Changing a nanobody's interface with hemerythrin

The target was hemerythrin: MSLINWNDTYSVRIKVLDNQHKKLVDTINLLYDAMKQGKSNEVLSKIIFDLIAYTKTHFQSEEDLFEKYSYPNKLQHKKEHDDFVNSVGKFYEDFQNKRAGLSLEIMNFLTNWLTKHIKGSDKAYSKFMNEQGIY

The starting binder was this nanobody, numbered sequentially along its chain: QVQLVESGGGLVQAGGSLRLSCAASGITFSRYLNAWYRQDPGKQRALVARIFMDDYTEYDDSVKGRFTISRDNAKNTVHLQMNSLKPEDTAVYYCNAEGLFYPDEYWGQGTQVTVSS

Co-folded model of the target and the binder:
Amino acid sequence: MSLINWNDTYSVRIKVLDNQHKKLVDTINLLYDAMKQGKSNEVLSKIIFDLIAYTKTHFQSEEDLFEKYSYPNKLQHKKEHDDFVNSVGKFYEDFQNKRAGLSLEIMNFLTNWLTKHIKGSDKAYSKFMNEQGIY
Amino acid sequence: QVQLVESGGGLVQAGGSLRLSCAASGITFSRYLNAWYRQDPGKQRALVARIFMDDYTEYDDSVKGRFTISRDNAKNTVHLQMNSLKPEDTAVYYCNAEGLFYPDEYWGQGTQVTVSS
Repeated sequence: MSLINWNDTYSVRIKVLDNQHKKLVDTINLLYDAMKQGKSNEVLSKIIFDLIAYTKTHFQSEEDLFEKYSYPNKLQHKKEHDDFVNSVGKFYEDFQNKRAGLSLEIMNFLTNWLTKHIKGSDKAYSKFMNEQGIY
Repeated sequence: QVQLVESGGGLVQAGGSLRLSCAASGITFSRYLNAWYRQDPGKQRALVARIFMDDYTEYDDSVKGRFTISRDNAKNTVHLQMNSLKPEDTAVYYCNAEGLFYPDEYWGQGTQVTVSS
């Protein structure tokens, strides 16, 4: 069972960003499945690495658009990005140094943050970007 | 010490192909996010292609369908196959290996690609 089932309520009406969001969702679901199957920390570490890397490249894609089109709420949106990257970065360091393991609590944090961010802050830029001709 | 060494650049006629290679010592490429960047005179380096640990790839729109990034873990190398080259592809190309957080990032010295019309 997937933690997140993608549907149209996640769309920000921008194709490239929707595809990036789908990749993030798929990677969270893959991580959850790997945890449930009892995969090794080496396997989990690789999935966590890629999840963070996808997140950072996706945030950069959004922030580049915010700068190019002068999105009014770019600073607050970037703060959400920075706060999340800091949080998952601290977890990843602890995971790599065997000070922390992957847990349902961590999976719920990732899931809830991403869902709230996409459906909230990311949805908020849809109209503005569409008015700039970005679809 | 970490060293990334590019090779395979040069002069080629428009429509031709080049294969760039990047060999690493001091790190294992498969534990990093790997990419190729280009630099035009007076501009910042721009992403051309990226490959993730699970071999998922991303490309700049201008090269999509013409360039292919790949990794050879046995040889600890990353490659950029450049097909259907255009004069606009002329630039210095850099190999990059990036960890998730600074300062865990490495660059090659760059290799010149020149596409004549």

All structures and binding outcomes here were predicted by computation, and none was measured.

The first variant combined R31K and F52H, and was predicted to associate far less readily than the starting design, which served as the reference. The binder's Arg31, in CDR1, had only grazed target Phe49, whereas its Phe52, in CDR2, had rested against target Ala53 and Tyr54. The variant could not be placed on the target with confidence. Histidine is smaller and more polar than phenylalanine and may have covered that patch poorly, but this pair alone could not separate the two changes.

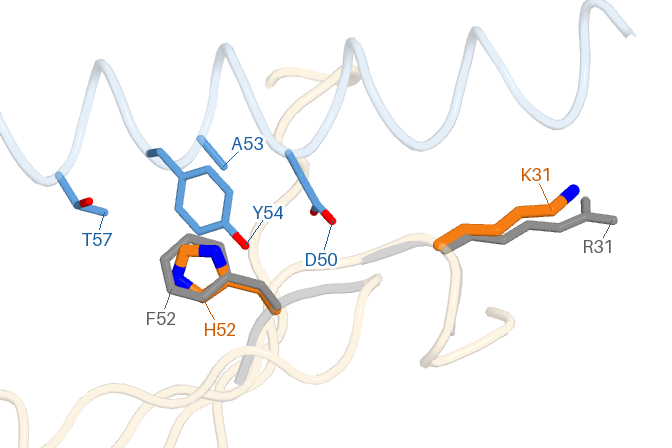
F52H and R31K overlaid on the reference pose near target Asp50, Ala53, Tyr54 and Thr57, with old side chains gray, new ones orange and target residues blue. Throughout, dashed lines are the polar contacts of just the one model drawn; the description keeps to bonds found in a majority of the models.

Where F52W and F101E were made together, predicted affinity fell steeply, and no reliable pose emerged. Tryptophan put a larger ring system where the binder's Phe52 had met target Ala53 and Tyr54. In CDR3, glutamate put a charge where Phe101 had lain against target Gly89. A glycine leaves a helix surface open to a flat ring, so either crowding at 52 or the lost ring at 101 could have been responsible.

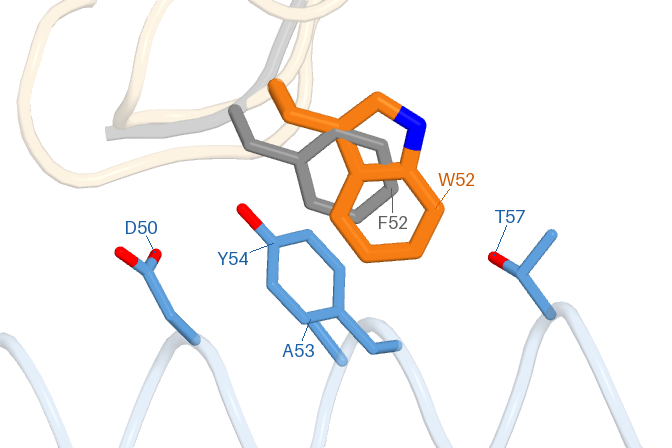
F52W beside target Asp50, Ala53, Tyr54 and Thr57.

My read on F52R with M53L was a probable large loss in affinity. The binder's Met53, in CDR2, had packed against target Lys46 and Phe49 while its backbone hydrogen-bonded to Asp50. Leucine kept that position hydrophobic, whereas arginine brought a charge to the patch Phe52 had covered. Arginine therefore seemed the likelier cause, though there was no trustworthy pose to inspect.

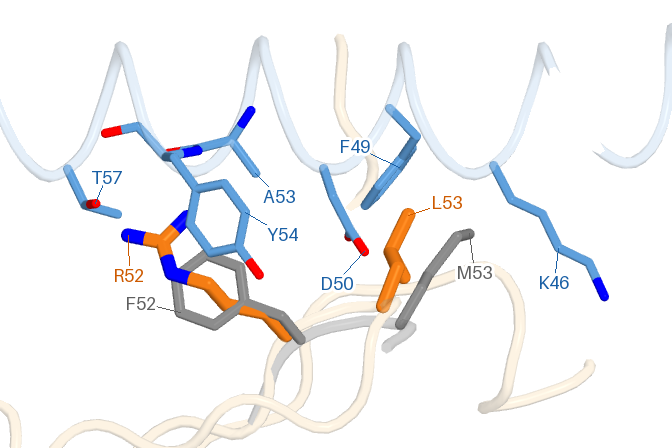
F52R and M53L overlaid on the reference pose near target Lys46, Phe49, Asp50, Ala53 and Tyr54.

The D54N variant's affinity probably stayed level with the reference. The binder's Asp54, in CDR2, had formed a salt bridge with target Lys23, a hydrogen bond to target Tyr54 and a backbone hydrogen bond to target Asp50, but it also sat close to Asp50's negative charge. Asparagine gave up the first two interactions, kept the backbone bond, and added a hydrogen bond and packing with Asp50. The binder's Phe52 also gained contact with Asp50, while its Arg50 lost contact with target Thr57. Relief of the repulsion plausibly offset the losses, and the reference was unchanged.

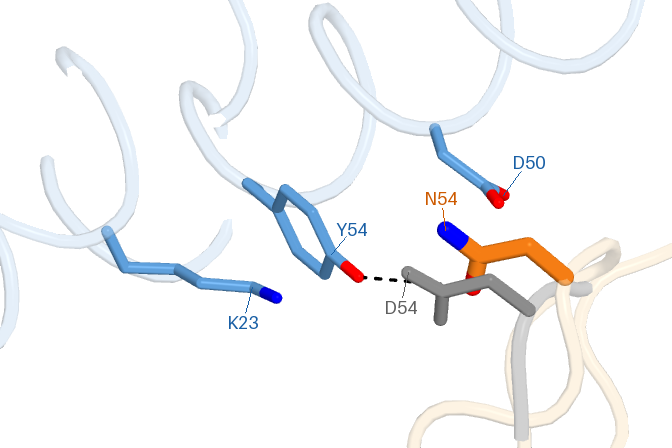
D54N with target Lys23, Asp50 and Tyr54.

Carrying L100Y, the binder was expected to attach far less firmly. Its Leu100, in CDR3, had nestled among target Phe49, Ile52, Ala53 and Tyr92, with a backbone hydrogen bond to Lys56. Tyrosine yielded no dependable pose. A long, rigid ring tipped with a hydroxyl probably could not fit a hydrophobic hollow that suited a compact, branched side chain.

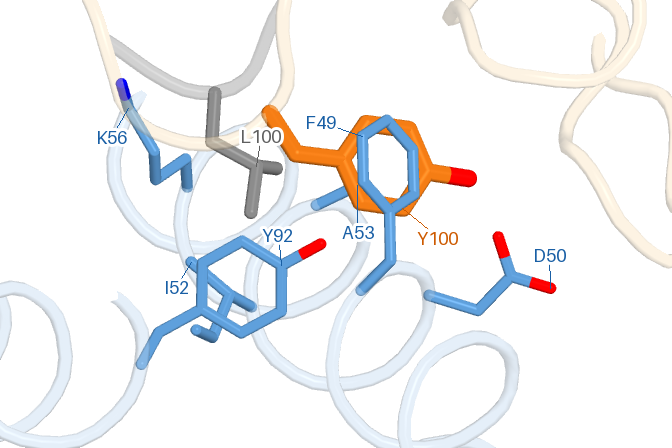
L100Y overlaid on the reference pose among target Phe49, Ile52, Ala53, Lys56 and Tyr92.

Benchmarked against the reference, the E58D variant ranked higher for predicted binding. The binder's Glu58, in CDR2, had only brushed target Thr57, and the shorter aspartate kept the charge but made no consistent target contact. The contacts did not explain the gain. This variant became the reference.

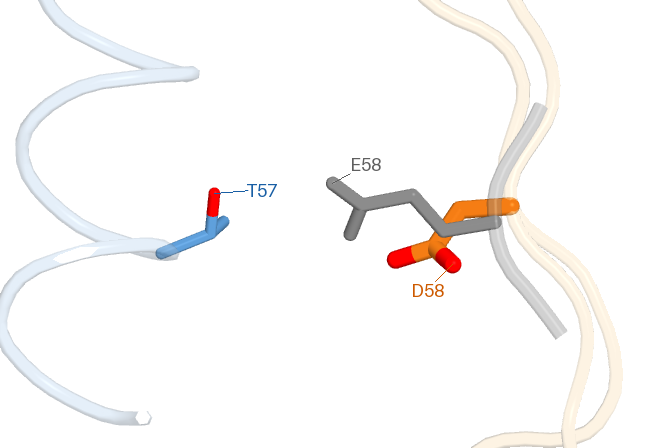
E58D near target Thr57.

The next variant added R31K and M53L, and was predicted to associate more readily than the reference. The binder's Lys31 skimmed target Phe49 just as arginine had. Its Leu53 retained methionine's packing against target Lys46 and Phe49 and the backbone bond to Asp50, but no longer packed against Asp50. Leucine may have filled the space with less flexibility to lose, although neither change could be credited alone. Both were carried forward. Their success here also pointed to histidine and arginine at 52 as the likely trouble in the earlier pairs.

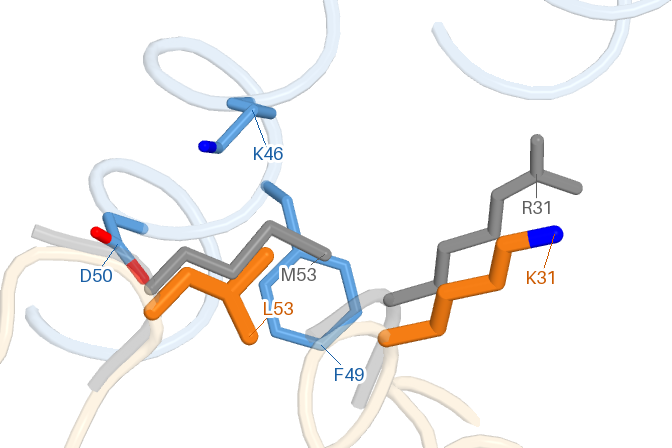
M53L and R31K, with target Lys46, Phe49 and Asp50.

With Y32K and D54E, predicted affinity slipped. The binder adopted a different pose, in which Lys32, in CDR1, lightly touched target Tyr92, whereas Tyr32 had lightly touched Phe49. Its Glu54 held no lasting contact, so aspartate's bonds to target Lys23, Asp50 and Tyr54 were all gone. Keeping the charge had not kept the interactions, but either change could have shifted the pose. Both were dropped.

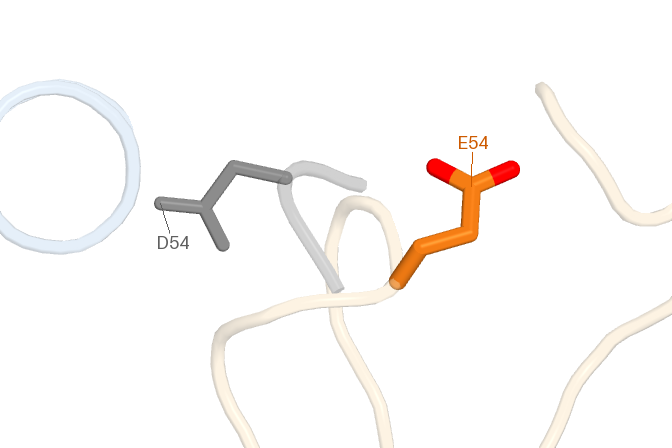
D54E with the old binder overlaid on the new pose and no target residue close enough to draw.

My read on L53F was that it probably cost a great deal of affinity. Like leucine, the binder's Phe53 packed against target Lys46 and Phe49 and kept the backbone bond to Asp50, and it also pressed against Asp50. The contacts alone did not account for so large a loss. The ring may have been too bulky or rigid for the site, a reminder that touching more of the target need not mean fitting it better.

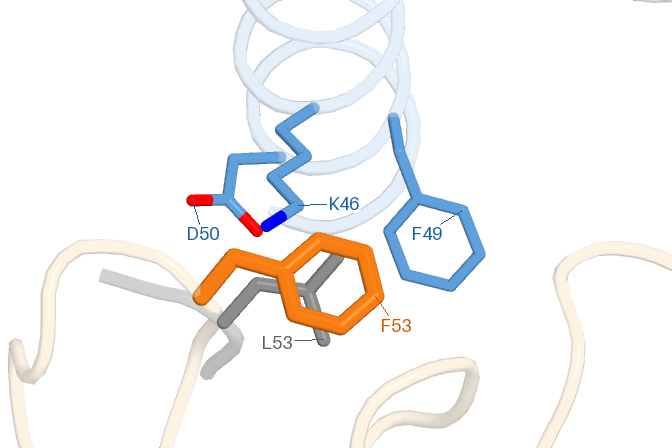
L53F with target Lys46, Phe49 and Asp50.

The F52L variant's affinity probably sank far below the reference, and its position on the target was left uncertain. This time the binder's Phe52 was replaced alone, by a residue that was still hydrophobic. The result suggested that target Ala53 and Tyr54 called for the size and flat face of a phenyl ring, which leucine could not supply.

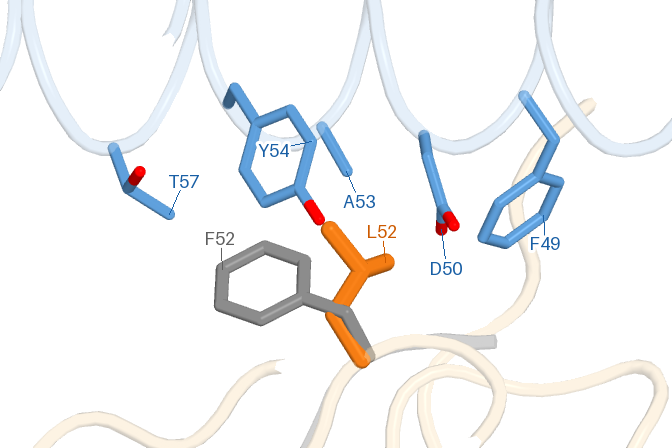
F52L overlaid on the reference pose near target Phe49, Asp50, Ala53, Tyr54 and Thr57.

Carrying Y56I, the binder was predicted to hold the target much less firmly. Its Tyr56, in CDR2, had lain against target Lys23 and Tyr54, and isoleucine gave no convincing pose. An aromatic ring can cover both a lysine's hydrocarbon stem and a neighboring ring, and the shorter, branched isoleucine presumably lacked that reach.

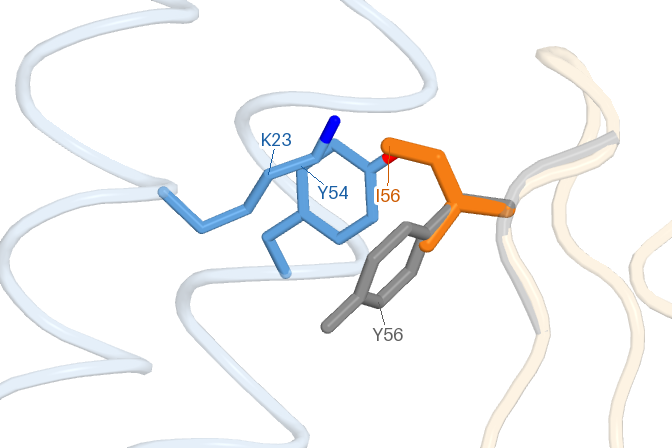
Y56I overlaid on the reference pose beside target Lys23 and Tyr54.

Set against the reference, the F101M variant ranked far lower for predicted binding. The binder's Met101 contacted target Glu93 instead of Gly89, and its Leu33, in CDR1, lost contact with target Ala53. A flexible chain seemed a poor substitute for a ring lying over glycine, and the effect apparently spread to another loop.

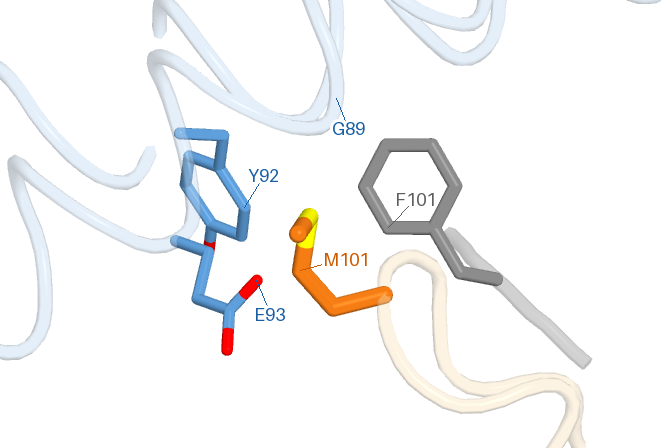
F101M with the old binder overlaid on the new pose, near target Gly89, Tyr92 and Glu93.

The L53N variant was expected to associate far less readily than the reference. The binder's Asn53 kept the backbone bond to target Asp50 and added a hydrogen bond and packing there, but gave up leucine's contacts with Lys46 and Phe49. The binder's Phe101 picked up target Ile52, while its Leu33 again lost target Ala53. An extra hydrogen bond, which must compete with water, probably could not repay the lost hydrophobic packing.

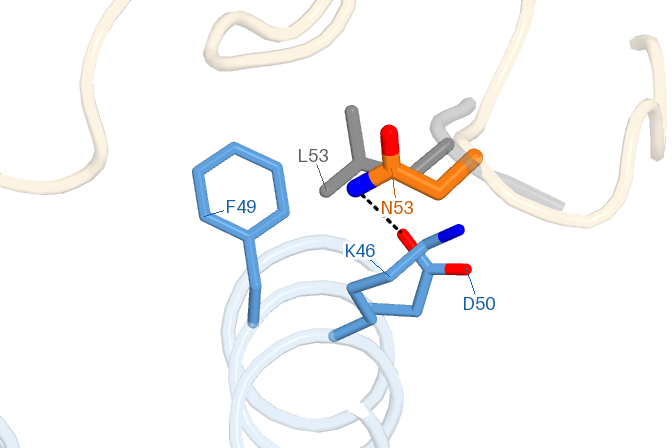
L53N with target Lys46, Phe49 and Asp50.

Where L33K was made, the binder's modelled affinity dropped sharply. Its Leu33 had packed against target Phe49 and Ala53, two nonpolar residues that the binder's Leu100 also touched. Lysine produced no credible pose, perhaps because it lacked leucine's shape and brought a charge to a surface that could not satisfy it.

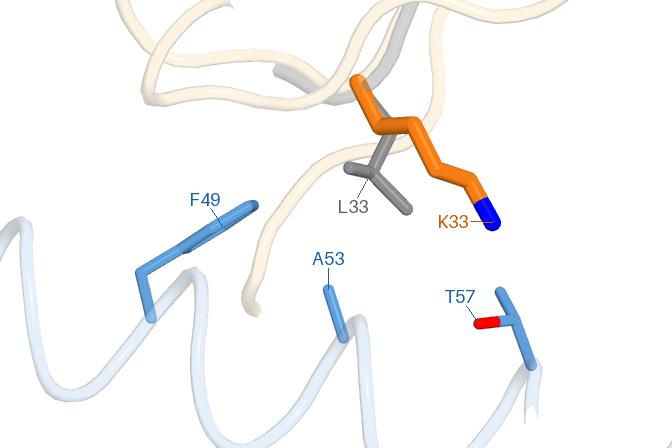
L33K overlaid on the reference pose near target Phe49, Ala53 and Thr57.

For L33M, my read was a probable steep loss in affinity. Methionine preserved the hydrophobic character of the binder's Leu33, yet it too could not be confidently placed against target Phe49 and Ala53. Charge therefore could not be the whole story at this position. Lysine and methionine are both long and unbranched, so leucine's compact fork was probably what fitted.

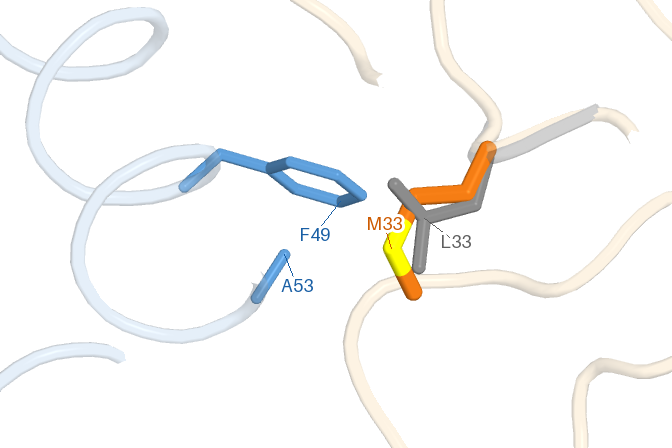
L33M overlaid on the reference pose beside target Phe49 and Ala53.

The D54Y variant's affinity probably rose above the reference. The binder's new Tyr54 surrendered aspartate's salt bridge to target Lys23 and its hydrogen bond to the target's own Tyr54, but kept the backbone bond to Asp50 and removed the repulsion there. Its ring reached a largely hydrophobic patch formed by target Leu30, Val43, Ile47 and the stem of Lys46. The binder's Phe52 also gained contact with Asp50. Asparagine had removed the same charge without a net gain, so the new packing was the likely source of the improvement. This variant became the reference.

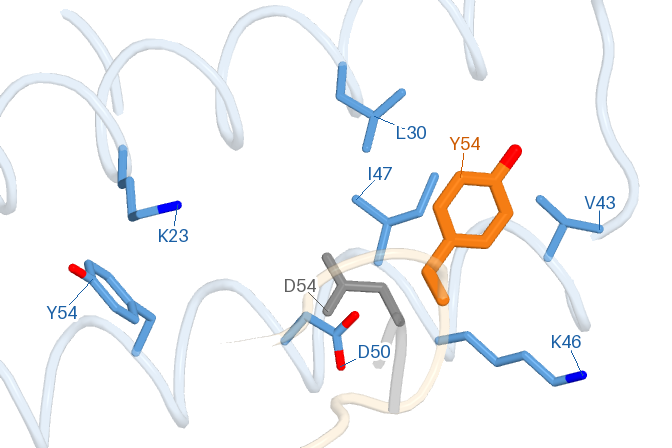
D54Y among target Lys23, Leu30, Val43, Lys46, Ile47, Asp50 and Tyr54.

Carrying F52E and Y102R, the binder was predicted to attach far less firmly. Its Glu52 kept none of phenylalanine's contacts with target Asp50, Ala53 and Tyr54, and an acid would be poorly suited to a place beside Asp50. In CDR3, Tyr102 had made no regular contact, while Arg102 formed salt bridges with target Glu63 and Asp82 and lay near the like charge of Lys78. These arose in a different pose and apparently did not compensate for what was lost, though the two changes were not separated.

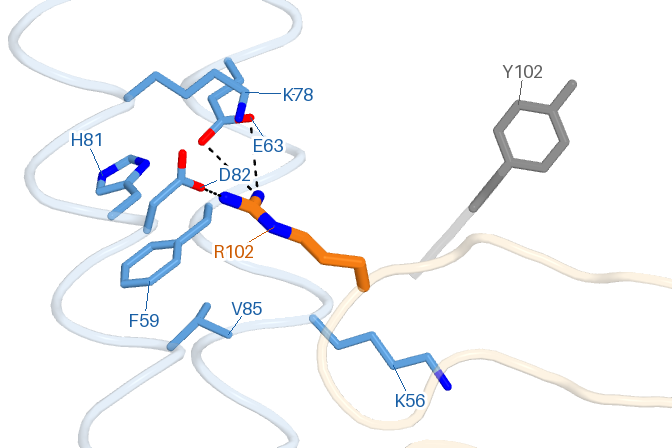
Y102R with the old binder overlaid on the new pose, near target Glu63, Lys78 and Asp82.

The best design overall was the D54Y variant, which carried R31K, M53L, D54Y and E58D. It ranked far above the start for predicted binding, and its interface was modelled with confidence.

Its sequence was: QVQLVESGGGLVQAGGSLRLSCAASGITFSKYLNAWYRQDPGKQRALVARIFLYDYTDYDDSVKGRFTISRDNAKNTVHLQMNSLKPEDTAVYYCNAEGLFYPDEYWGQGTQVTVSS

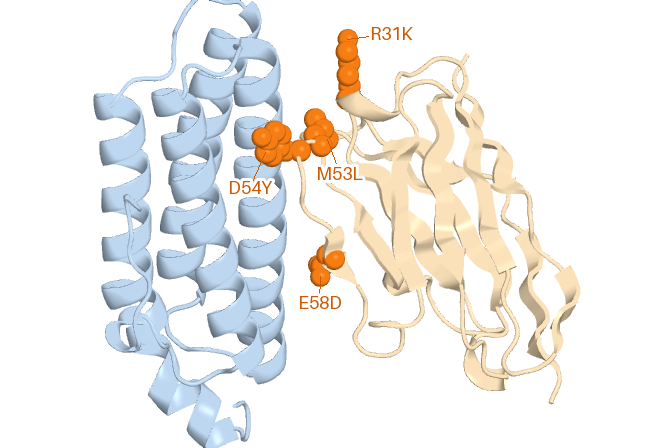
The final complex, with the target pale blue, the binder pale orange and the side chains that differ from the start as orange spheres.

The predictions favored a binder that covered the target's helical surface around Phe49 and Ala53 with closely fitted hydrophobic side chains. On the binder, that meant leucine at 33 against both residues, and leucine at 100 reaching Ile52 and Tyr92 as well. It meant phenylalanine at 52 over target Asp50, Ala53 and Tyr54, leucine at 53 against Lys46 and Phe49, and tyrosine at 54 in the patch around Leu30, Val43 and Ile47. Backbone hydrogen bonds ran from binder positions 53 and 54 to target Asp50, and from 100 to Lys56. Rings were also preferred at 56, where the final tyrosine packed against and hydrogen-bonded to target Thr27, and at 101, although phenylalanine there was not among the final design's main contacts.

The predictions disfavored extra bulk at binder positions 53 and 100, long unbranched chains at 33, and trading hydrophobic packing for polar contacts. Every variant that replaced Phe52 fared much worse, and even leucine at 52 or methionine at 33 was predicted to be costly. On this target, shape appeared to matter as much as hydrophobicity, and a salt bridge was worth giving up for a well-placed ring.